# Nanobody mutations at a chagasin-domain surface

The target is a proteinase inhibitor I42 chagasin domain-containing protein from Acetobacteraceae. The site spans several strands and loops, and the binder is a nanobody (VHH).

Target sequence: MKKLIVFLAIMIPNIAFADDGAITSKVNDTFNFELKSNPSTGYGWMIKKIPDNVVLFSMSYIPSKDCENGMAGCGGVERFYFKSIKAGSGKIELKYGRAFESLPKESTFKYVNVTK

Starting nanobody: QVQLQESGGGLVQAGSSLRLACAATGSILRILEMGWYRQAPGKQRGMVAIISSGGSTNYADSVKGRFTISRDNAKNTVYLQMNSLKPEDTATYYCHALVLTRSGGGIVPDNYWGQGTQVTVSS

Predicted structure:
């Protein structure tokens, strides 16, 4: 079955934002999101860019249940905690790699809409 | 999806050699790491050897000097050459890959495992 992809008609003609999965928040509220990760080998999420309407204040790694007994080669999630400080729309850009290697080309974005 | 296909296990006498192979197939954006882990009955799964996309390797102390990991980038295949095998090397050997895939609007790193291949070393 082919799904029809719907773009928001109110977007700037040269820029289209997918509304699915956008995080909504109010000024002074906090939000978080998780991304799959396997940090046992030095790989992790690096934040490349944060829009000026939010601030990162904490991050944590949560291993999957498969890791509870020290089993090697398992993974989990990285959770990122943000505070919304100004109304507006923006996107958080993240890359997955190791800190001692060249920055990878691929990115994931988390879109954030902050209301008063 | 990503699949790992292992081959090369078996029953051998102590002092013998075996070569394991593991091929990764499917929707792969980038293989970040491949390697071999092993699990003996009643034990936890442990790292044997890993090789990164850049070619750097890491080995468990118990196999250093006897085992060699290598990869063929064109075939998305990793090999484990196991020399001077000991009864203590008896285990199920699992291929592992850390693979970056594209899903929806983003990239997703995830772990993939083979079904395992048995290596048995008799004294």
């Amino acid at each position: 079955m082919k799904k029809l992809i719907v773009f928001l008609a109110i977007m700037i003609p040269n820029i289209a934002f997918a509304d699915d999965g956008a995080i909504t928040s109010k000024v002074n509220d906090t939000f978080n999101f998780e991304l799959k990760s396997n940090p046992s080998t030095g790989y992790g999420w690096m934040i490349k860019k944060i829009p000026d309407n939010v601030v990162l204040f904490s991050m944590s790694y949560i291993p999957s249940k498969d890791c509870e007994n020290g089993m090697a080669g398992c993974g989990g999630v990285e959770r990122f905690y943000f505070k919304s400080i100004k109304a507006g729309s923006g996107k958080i850009e993240l890359k997955y790699g190791r800190a001692f290697e060249s920055l990878p080309k691929e990115s994931t974005f988390k879109y954030v809409n902050v209301t008063k | 999806q990503v699949q790992l296909q292992e081959s090369g296990g078996g029953l051998v006498q102590a002092g013998s050699s075996l070569r394991l192979a593991c091929a990764a197939t499917g929707s792969i954006l980038r293989i970040l790491e491949m390697g071999w882990y092993r699990q003996a009955p009643g034990k936890q799964r442990g790292m044997v050897a890993i090789i990164s996309s850049g070619g750097s390797t890491n080995y468990a102390d118990s196999v250093k000097g006897r085992f060699t990991i290598s990869r063929d980038n064109a075939k998305n295949t990793v090999y484990l050459q196991m020399n001077s095998l000991k009864p203590e090397d008896t285990a199920t050997y699992y291929c592992h890959a850390l693979v970056l895939t594209r899903s929806g609007g983003g990239i997703v790193p995830d772990n993939y495992w083979g079904q395992g291949t048995q290596v048995t070393v008799s004294s």

Numbering is sequential along each chain, with no antibody scheme. At the start, the binder's CDR1 and CDR3 loops meet target Tyr43, Trp45, Tyr96 and their polar neighbours, while its framework lies against the target loop from Asn69 to Gly73.

Structures and outcomes are computed rather than measured, each effect coming from a comparison of predicted interfaces. Every variant is made from, and compared with, the reference: the best design so far. All mutations are in the binder.

## 1. Ser52→Arg/Leu98→Ala/Ile107→Lys

Q: In CDR2, Ser52 grazes target Arg98. In CDR3, Leu98 rests on target Asn38 and Tyr43, and Ile107 lies against target Trp45, Glu106 and Ser107, its backbone hydrogen-bonded to target Thr108. How does replacing all three fare?

A: The variant ranks lower, and its pose is uncertain. Shortening Leu98 and charging position 107 may both cost nonpolar packing, but their effects cannot be separated from that of Arg52.

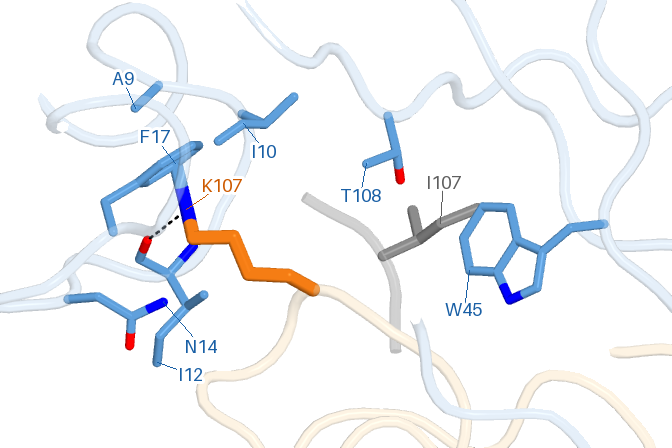
Ile107→Lys, with the old side chain gray, the new one orange, and target residues including Trp45 and Thr108 blue. Here and below, any dashes link polar atoms that lie close in one sampled model; some don't hold up in repeat predictions, and the text doesn't count them.

## 2. Leu32→Ile/Ile107→Thr

Q: Leu32 in CDR1 contacts target Tyr43 and Tyr96, with a backbone hydrogen bond to the former. Ile107 leans on target Trp45. What follows from an isomer at 32 and a small polar residue at 107?

A: The pair is predicted to be harmful, and no reliable placement emerges. Isoleucine branches closer to the backbone and may fit the tyrosines less well, while threonine offers the tryptophan less nonpolar surface.

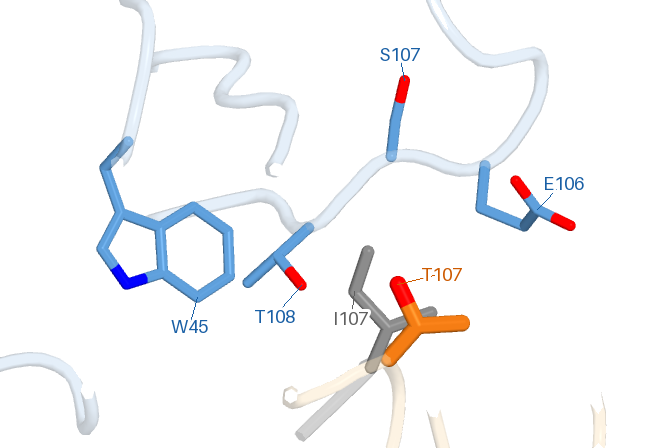
Ile107→Thr, laid onto the earlier design's pose, with target Trp45, Glu106, Ser107 and Thr108.

## 3. Pro109→Trp

Q: Pro109 in CDR3 sits against target Trp45 and Tyr96. What does a large aromatic side chain do here?

A: It ranks lower, leaving the binder without a dependable pose. Proline restrains the backbone and fits compactly against aromatic rings, so tryptophan may be too bulky or may let the loop change shape.

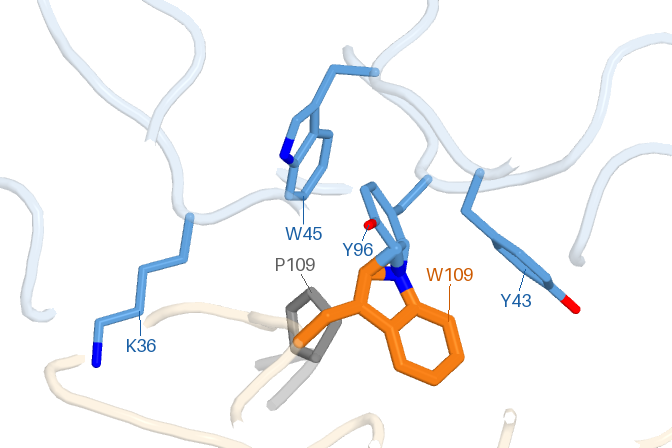
Pro109→Trp beside target Lys36, Tyr43, Trp45 and Tyr96.

## 4. Leu32→Val/Ile107→Gln

Q: Leu32 touches target Tyr43 and Tyr96, and Ile107 touches target Trp45, Glu106 and Ser107. What if the first shrinks and the second becomes an amide?

A: This combination ranks lower. The model is too uncertain to assign contacts, though both mutations plausibly reduce hydrophobic cover over the target's rings.

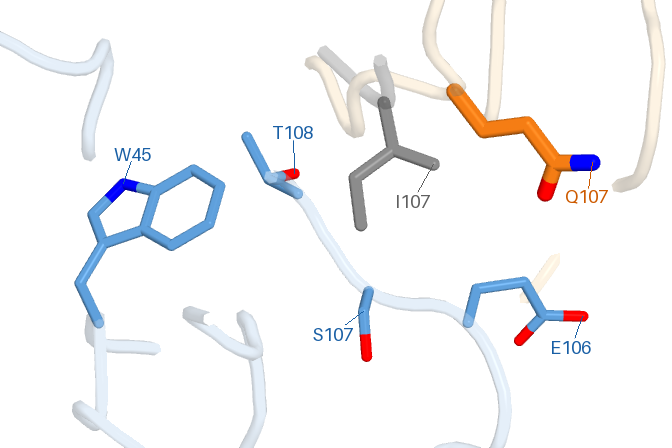
Ile107→Gln with target Trp45, Glu106, Ser107 and Thr108.

## 5. Leu98→Tyr/Gly106→Ser/Asn111→Arg

Q: Within CDR3, Leu98 contacts target Asn38 and Tyr43, Gly106 brushes target Thr108, and Asn111 hydrogen-bonds to target Asn38. What comes of enlarging all three?

A: The change is predicted to be harmful, with no trustworthy pose. Tyrosine and arginine together may crowd the space around target Asn38.

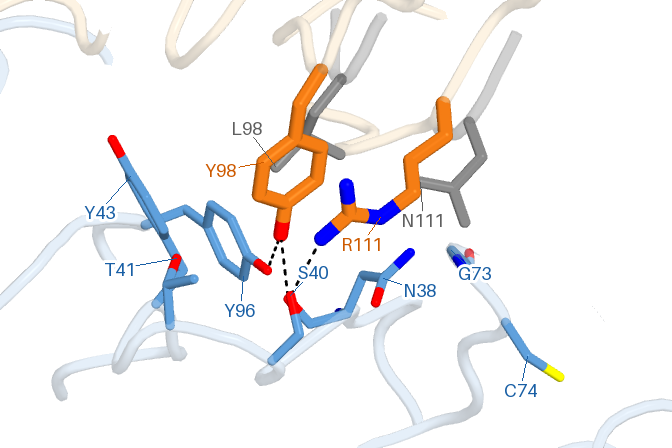
Asn111→Arg and Leu98→Tyr near target Asn38, Thr41, Tyr43 and Tyr96.

## 6. Asn111→Asp

Q: Asn111 packs against target Asn38 and hydrogen-bonds to it. How does an acid of nearly the same shape compare?

A: It ranks higher and becomes the reference. Asp111 keeps both interactions, so the contacts alone do not explain the gain. Its carboxylate may be a better hydrogen-bond acceptor for the target's amide, without the bulk of arginine.

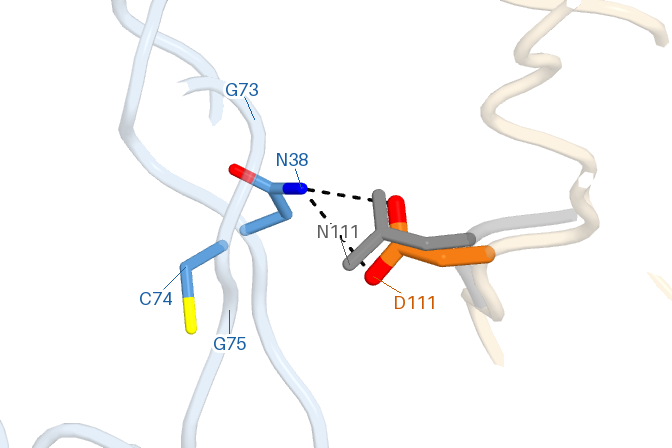
Asn111→Asp with target Asn38, Gly73, Cys74 and Gly75.

## 7. Ser53→Leu/Leu98→Tyr/Gly106→Asp

Q: Ser53 in CDR2 skims target Tyr43, Leu98 rests on target Asn38 and Tyr43, and Gly106 just reaches target Ser107 and Thr108. How do larger replacements fare?

A: They rank lower. Tyr98 hydrogen-bonds to target Tyr96 and the backbone of target Asn38, Asp106 forms a salt bridge with target Lys110, and Leu53 finds no lasting partner. Meanwhile, the hydrogen bonds from binder Leu32 to target Tyr43 and from binder Glu33 to target Thr41 disappear. The new contacts may come at the expense of CDR1's fit.

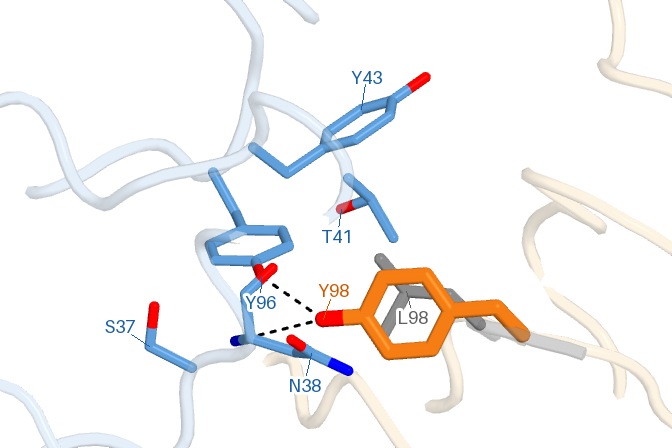
Leu98→Tyr among target Ser37, Asn38, Thr41, Tyr43 and Tyr96.

## 8. Leu32→Arg/Ser52→Ile

Q: Leu32 lies on target Tyr43 and Tyr96, while Ser52 lightly touches target Tyr43 and Arg98. What happens with a positive charge at 32 and a hydrophobic residue at 52?

A: The variant ranks lower, and the binder shifts. Arg32 reaches target Pro104, the backbone of target Tyr96 and, through a salt bridge, target Glu106, but it leaves target Tyr43. Ile52 makes no stable contact, and binder Glu33 trades target Thr41 for target Tyr43 and Arg98. The new polar links apparently do not repay the loss of the original seating.

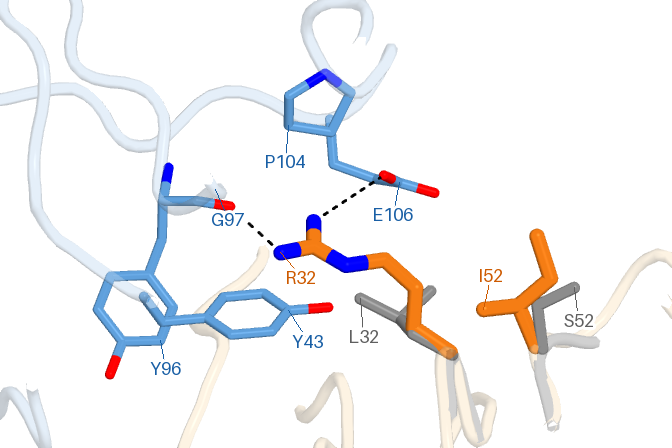
Leu32→Arg and Ser52→Ile, with the old binder laid onto the new pose, near target Tyr43, Tyr96, Pro104 and Glu106.

## 9. Leu32→Asn/Ser56→Val

Q: Leu32 covers target Tyr43 and Tyr96, and Ser56 in CDR2 grazes target Arg98. What do asparagine and valine do in their places?

A: They are predicted to be very harmful, and the pose is unresolved. Since Ser56 is peripheral, the likelier cause is a polar amide replacing leucine against the rings.

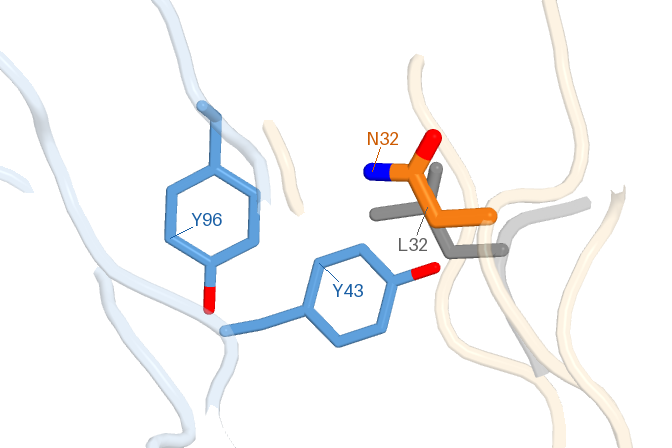
Leu32→Asn beside target Tyr43 and Tyr96.

## 10. Ile50→Leu/Ile107→Thr/Asp111→Asn

Q: Ile50 in CDR2 contacts target Thr41, Ile107 lies along target Trp45, Glu106 and Ser107, and Asp111 hydrogen-bonds to target Asn38. Where does this triple mutation rank?

A: It ranks far lower, with no reliable placement. It undoes the gain isolated in variant 6, and threonine at 107 may add a packing penalty.

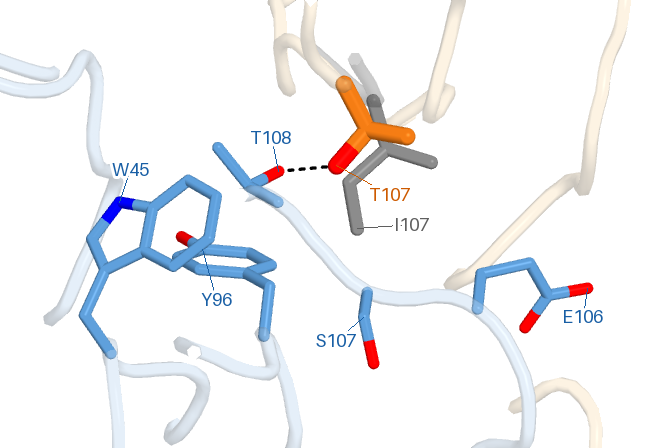
Ile107→Thr with target Trp45, Tyr96, Glu106, Ser107 and Thr108.

## 11. Glu33→Gln/Gly106→Ser

Q: Glu33 in CDR1 touches and hydrogen-bonds to target Thr41, while Gly106 brushes target Ser107 and Thr108. What results from neutralizing one and giving the other a small side chain?

A: The pair is predicted to be helpful, and both mutations join the reference. Gln33 stays against target Thr41 without the hydrogen bond, and Ser106 has no persistent contact. Binder Leu98 trades target Asn38 for target Thr41, while binder Ile50 and Ile107 lose some packing. These contacts offer no clear explanation; removing a charge from the interface or restraining CDR3 might contribute.

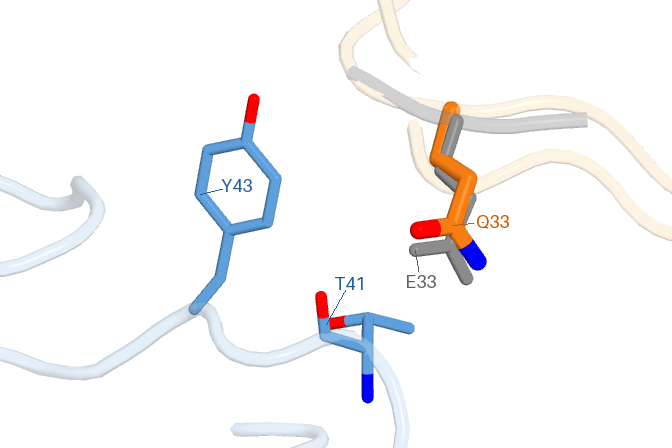
Glu33→Gln next to target Thr41 and Tyr43.

## 12. Arg30→Tyr/Leu32→Phe/Ser103→Asp

Q: In CDR1, Arg30 forms a salt bridge with target Glu106, and Leu32 rests on target Tyr43 and Tyr96. Ser103 in CDR3 has no regular partner. How do two aromatics and an acid compare?

A: The variant ranks higher, and all three mutations are carried forward. Phe32 keeps leucine's contacts and extends to target Gly97 and Pro104. Tyr30 gives up the salt bridge and lies on the same proline, while Asp103 makes no lasting contact. Binder Gln33 now hydrogen-bonds to target Thr41 and touches target Tyr43. Broader aromatic packing is the likely benefit, although no mutation is tested alone.

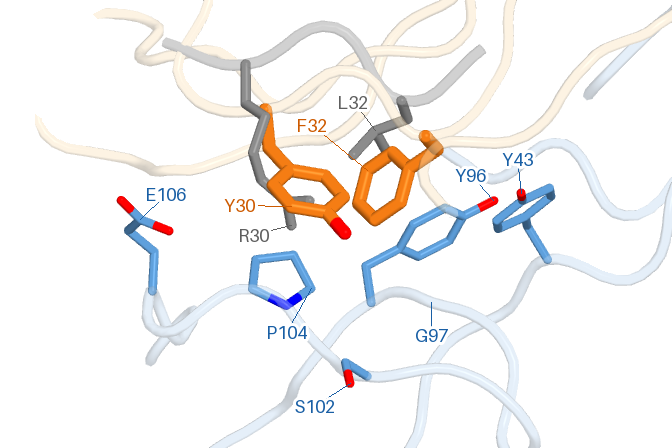
Leu32→Phe and Arg30→Tyr with target Tyr43, Tyr96, Gly97, Pro104 and Glu106.

## 13. Phe32→Ser/Leu98→Ile

Q: Phe32 spans target Tyr43, Tyr96, Gly97 and Pro104, and Leu98 meets target Tyr43. What is the effect of serine at 32 with isoleucine at 98?

A: The design ranks far lower. Ser32 keeps the backbone hydrogen bond but touches only target Tyr43, and Ile98 moves to target Asn38. New contacts from CDR2 and binder Leu100 seem unable to replace the missing ring.

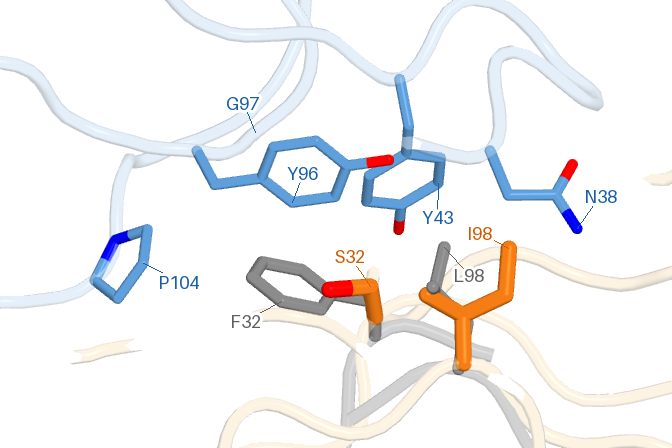
Phe32→Ser and Leu98→Ile with target Asn38, Tyr43, Tyr96, Gly97 and Pro104.

## 14. Ser52→Asp/Pro109→Ile/Asp110→Phe

Q: Ser52 now hydrogen-bonds to target Glu101. In CDR3, Pro109 sits on target Trp45 and Tyr96, and Asp110 forms a salt bridge with target Lys36. What happens when all three change?

A: The set is predicted to be very harmful, and no dependable pose is found. Asp52 may repel target Glu101, isoleucine lacks proline's backbone restraint, and phenylalanine cannot form the salt bridge. Any of these could contribute.

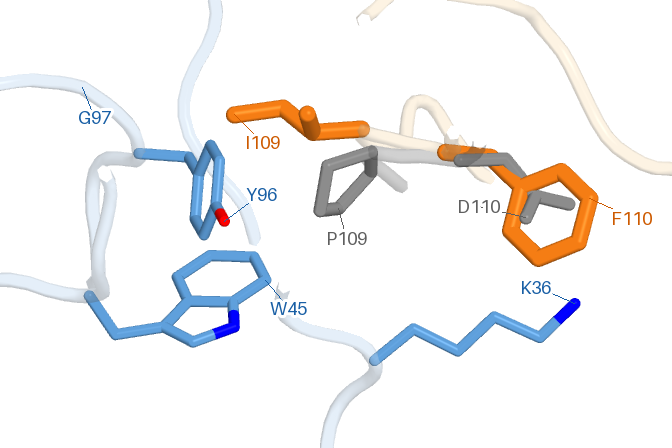
Pro109→Ile and Asp110→Phe, laid onto the earlier design's pose, with target Lys36, Trp45, Tyr96 and Gly97.

## 15. Tyr30→Arg/Phe32→Tyr/Ser56→Gly

Q: Tyr30 lies on target Pro104, Phe32 covers target Tyr43, Tyr96, Gly97 and Pro104, and Ser56 skims target Arg98 and Glu101. What follows from restoring arginine, adding a ring hydroxyl and trimming serine?

A: This variant ranks far lower. Arg30 regains its salt bridge with target Glu106. Tyr32 hydrogen-bonds to the backbone of target Tyr96 but leaves target Gly97 and Pro104, and binder Gln33 loses its hydrogen bond to target Thr41. Accommodating the hydroxyl may displace the ring and its neighbours.

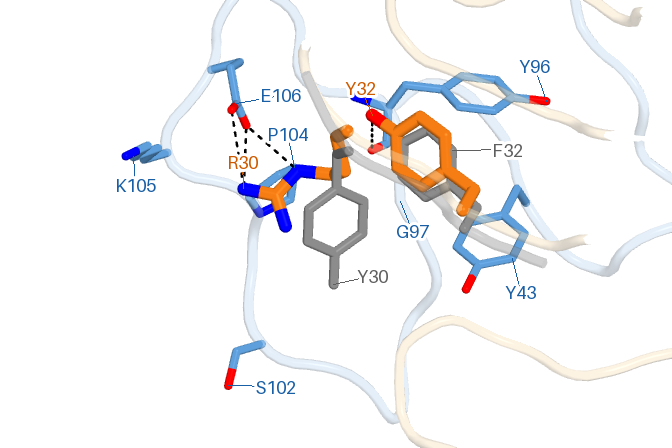
Phe32→Tyr and Tyr30→Arg near target Tyr43, Tyr96, Gly97, Pro104 and Glu106.

## 16. Ile50→Leu/Val108→Thr

Q: Ile50 packs against target Thr41, while Val108 in CDR3 has no consistent contact. How do replacements of similar size fare?

A: They are predicted to be harmless, ranking about level with the reference, which stays unchanged. Leu50 only grazes target Thr41, and Thr108 of the binder just reaches target Lys36. This tolerance suggests that Ile50→Leu is not the main problem in variant 10.

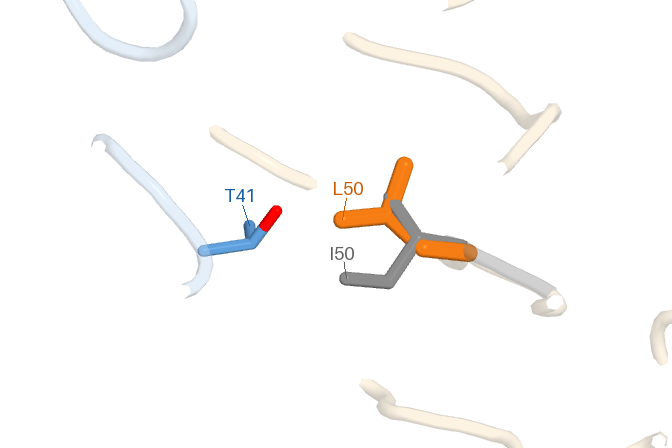
Ile50→Leu beside target Thr41.

## 17. Leu29→Phe/Ser52→Val/Asp110→Thr

Q: Leu29 in CDR1 brushes target Glu106, Ser52 hydrogen-bonds to target Glu101, and Asp110 pairs with target Lys36. Where does this combination land?

A: It ranks lower. Phe29 settles on target Glu106 and Val52 on target Tyr43, while binder Ser53 and Gly54 take over hydrogen bonding to target Glu101. Thr110 hardly reaches target Lys36. Losing the salt bridge, along with some packing by binder Phe32 and Gln33, probably outweighs the additions.

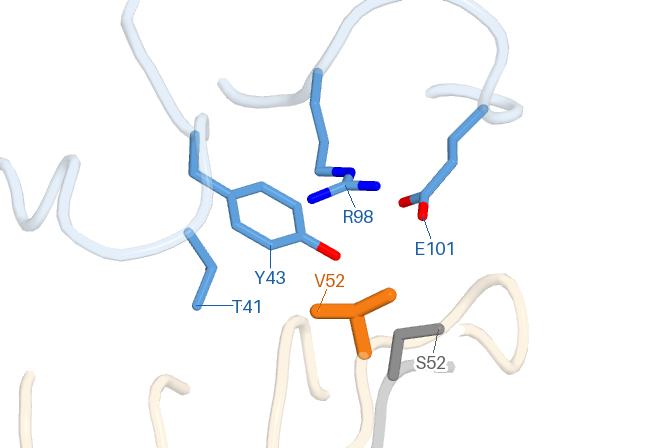
Ser52→Val with target Thr41, Tyr43, Arg98 and Glu101.

## 18. Phe32→Tyr/Leu98→Phe

Q: Phe32 contacts target Tyr43, Tyr96, Gly97 and Pro104, and Leu98 also touches target Tyr43. What comes of a hydroxyl at 32 and a ring at 98?

A: Together they rank far lower. Tyr32 again bonds to the backbone of target Tyr96 and leaves target Gly97 and Pro104, this time also losing its backbone hydrogen bond to target Tyr43. Phe98 moves to target Ser37, Asn38 and Tyr96. The resemblance to variant 15 casts suspicion on the hydroxyl, though bulk at 98 may contribute.

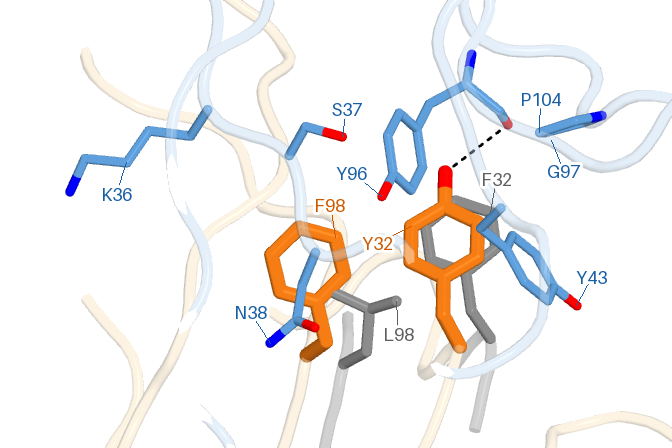
Phe32→Tyr and Leu98→Phe among target Ser37, Asn38, Tyr43, Tyr96, Gly97 and Pro104.

## 19. Tyr30→Asn/Phe32→Leu/Gln33→Glu

Q: Tyr30 and Phe32 share target Pro104, Phe32 also covers target Tyr43, Tyr96 and Gly97, and Gln33 meets target Thr41 and Tyr43. What if 30 becomes asparagine while 32 and 33 revert?

A: The change is predicted to be very harmful. Asn30 has no lasting contact, Leu32 keeps only the target tyrosines, and Glu33 keeps only target Thr41. Binder Ser52 also loses its hydrogen bond. The smaller CDR1 footprint is a likely cause, consistent with variant 12.

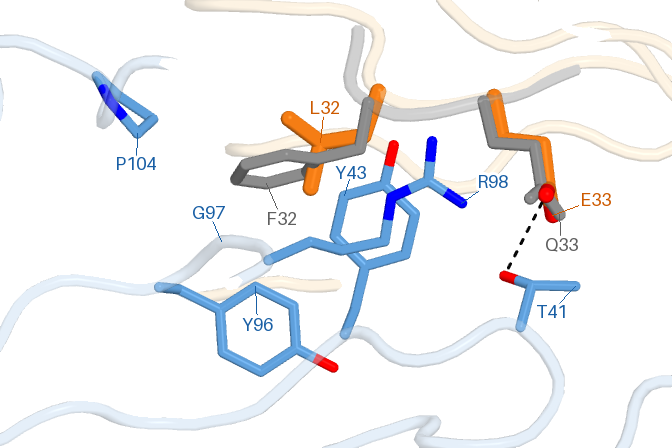
Phe32→Leu and Gln33→Glu with target Thr41, Tyr43, Tyr96, Gly97 and Pro104.

## The final design and what the predictions favor

Variant 12 is the best overall and ranks far higher than the start, with a confidently predicted interface. It carries Arg30→Tyr/Leu32→Phe/Glu33→Gln/Ser103→Asp/Gly106→Ser/Asn111→Asp.

Final nanobody: QVQLQESGGGLVQAGSSLRLACAATGSILYIFQMGWYRQAPGKQRGMVAIISSGGSTNYADSVKGRFTISRDNAKNTVYLQMNSLKPEDTATYYCHALVLTRDGGSIVPDDYWGQGTQVTVSS

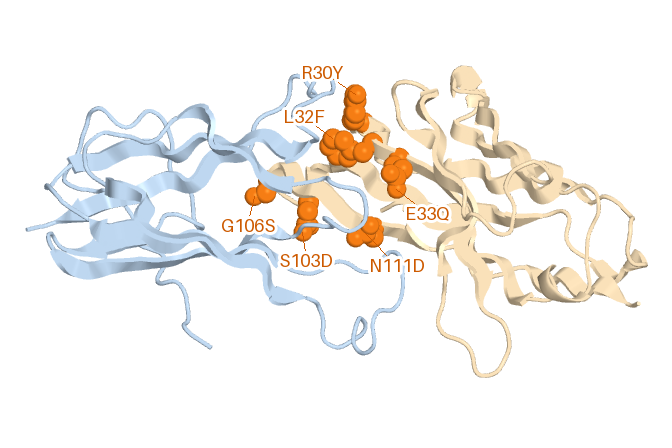
The whole final complex, with the target pale blue, the binder pale orange, and side chains that differ from the start as orange spheres.

In CDR1, the predictions favor phenylalanine at 32, spread across target Tyr43, Tyr96, Gly97 and Pro104. It is accompanied by tyrosine at 30 against target Pro104 and neutral glutamine at 33 against target Thr41. These preferences all come from combined mutations.

In CDR3, they favor leucine at 98 on target Tyr43, hydrophobic isoleucine at 107 beside target Glu106, and proline at 109 against target Trp45 and Tyr96. Aspartates at 110 and 111 suit target Lys36 and Asn38. Only positions 109 and 111 are tested by single mutations.

Binder Ile50 and Ser52 add contacts with target Thr41 and Glu101. Framework residues Tyr37, Gln44, Arg45 and Trp113 hold the target's Asn69 to Gly73 loop in the model and are never varied.

The predictions argue against small, polar or charged residues at binder position 32, and even against tyrosine there. They also disfavor aromatic bulk at 98, polar residues at 107, and giving up Pro109 or Asp110. Across these variants, they favor preserving the close fit over the target's aromatic patch above adding hydrogen bonds or salt bridges that disturb it.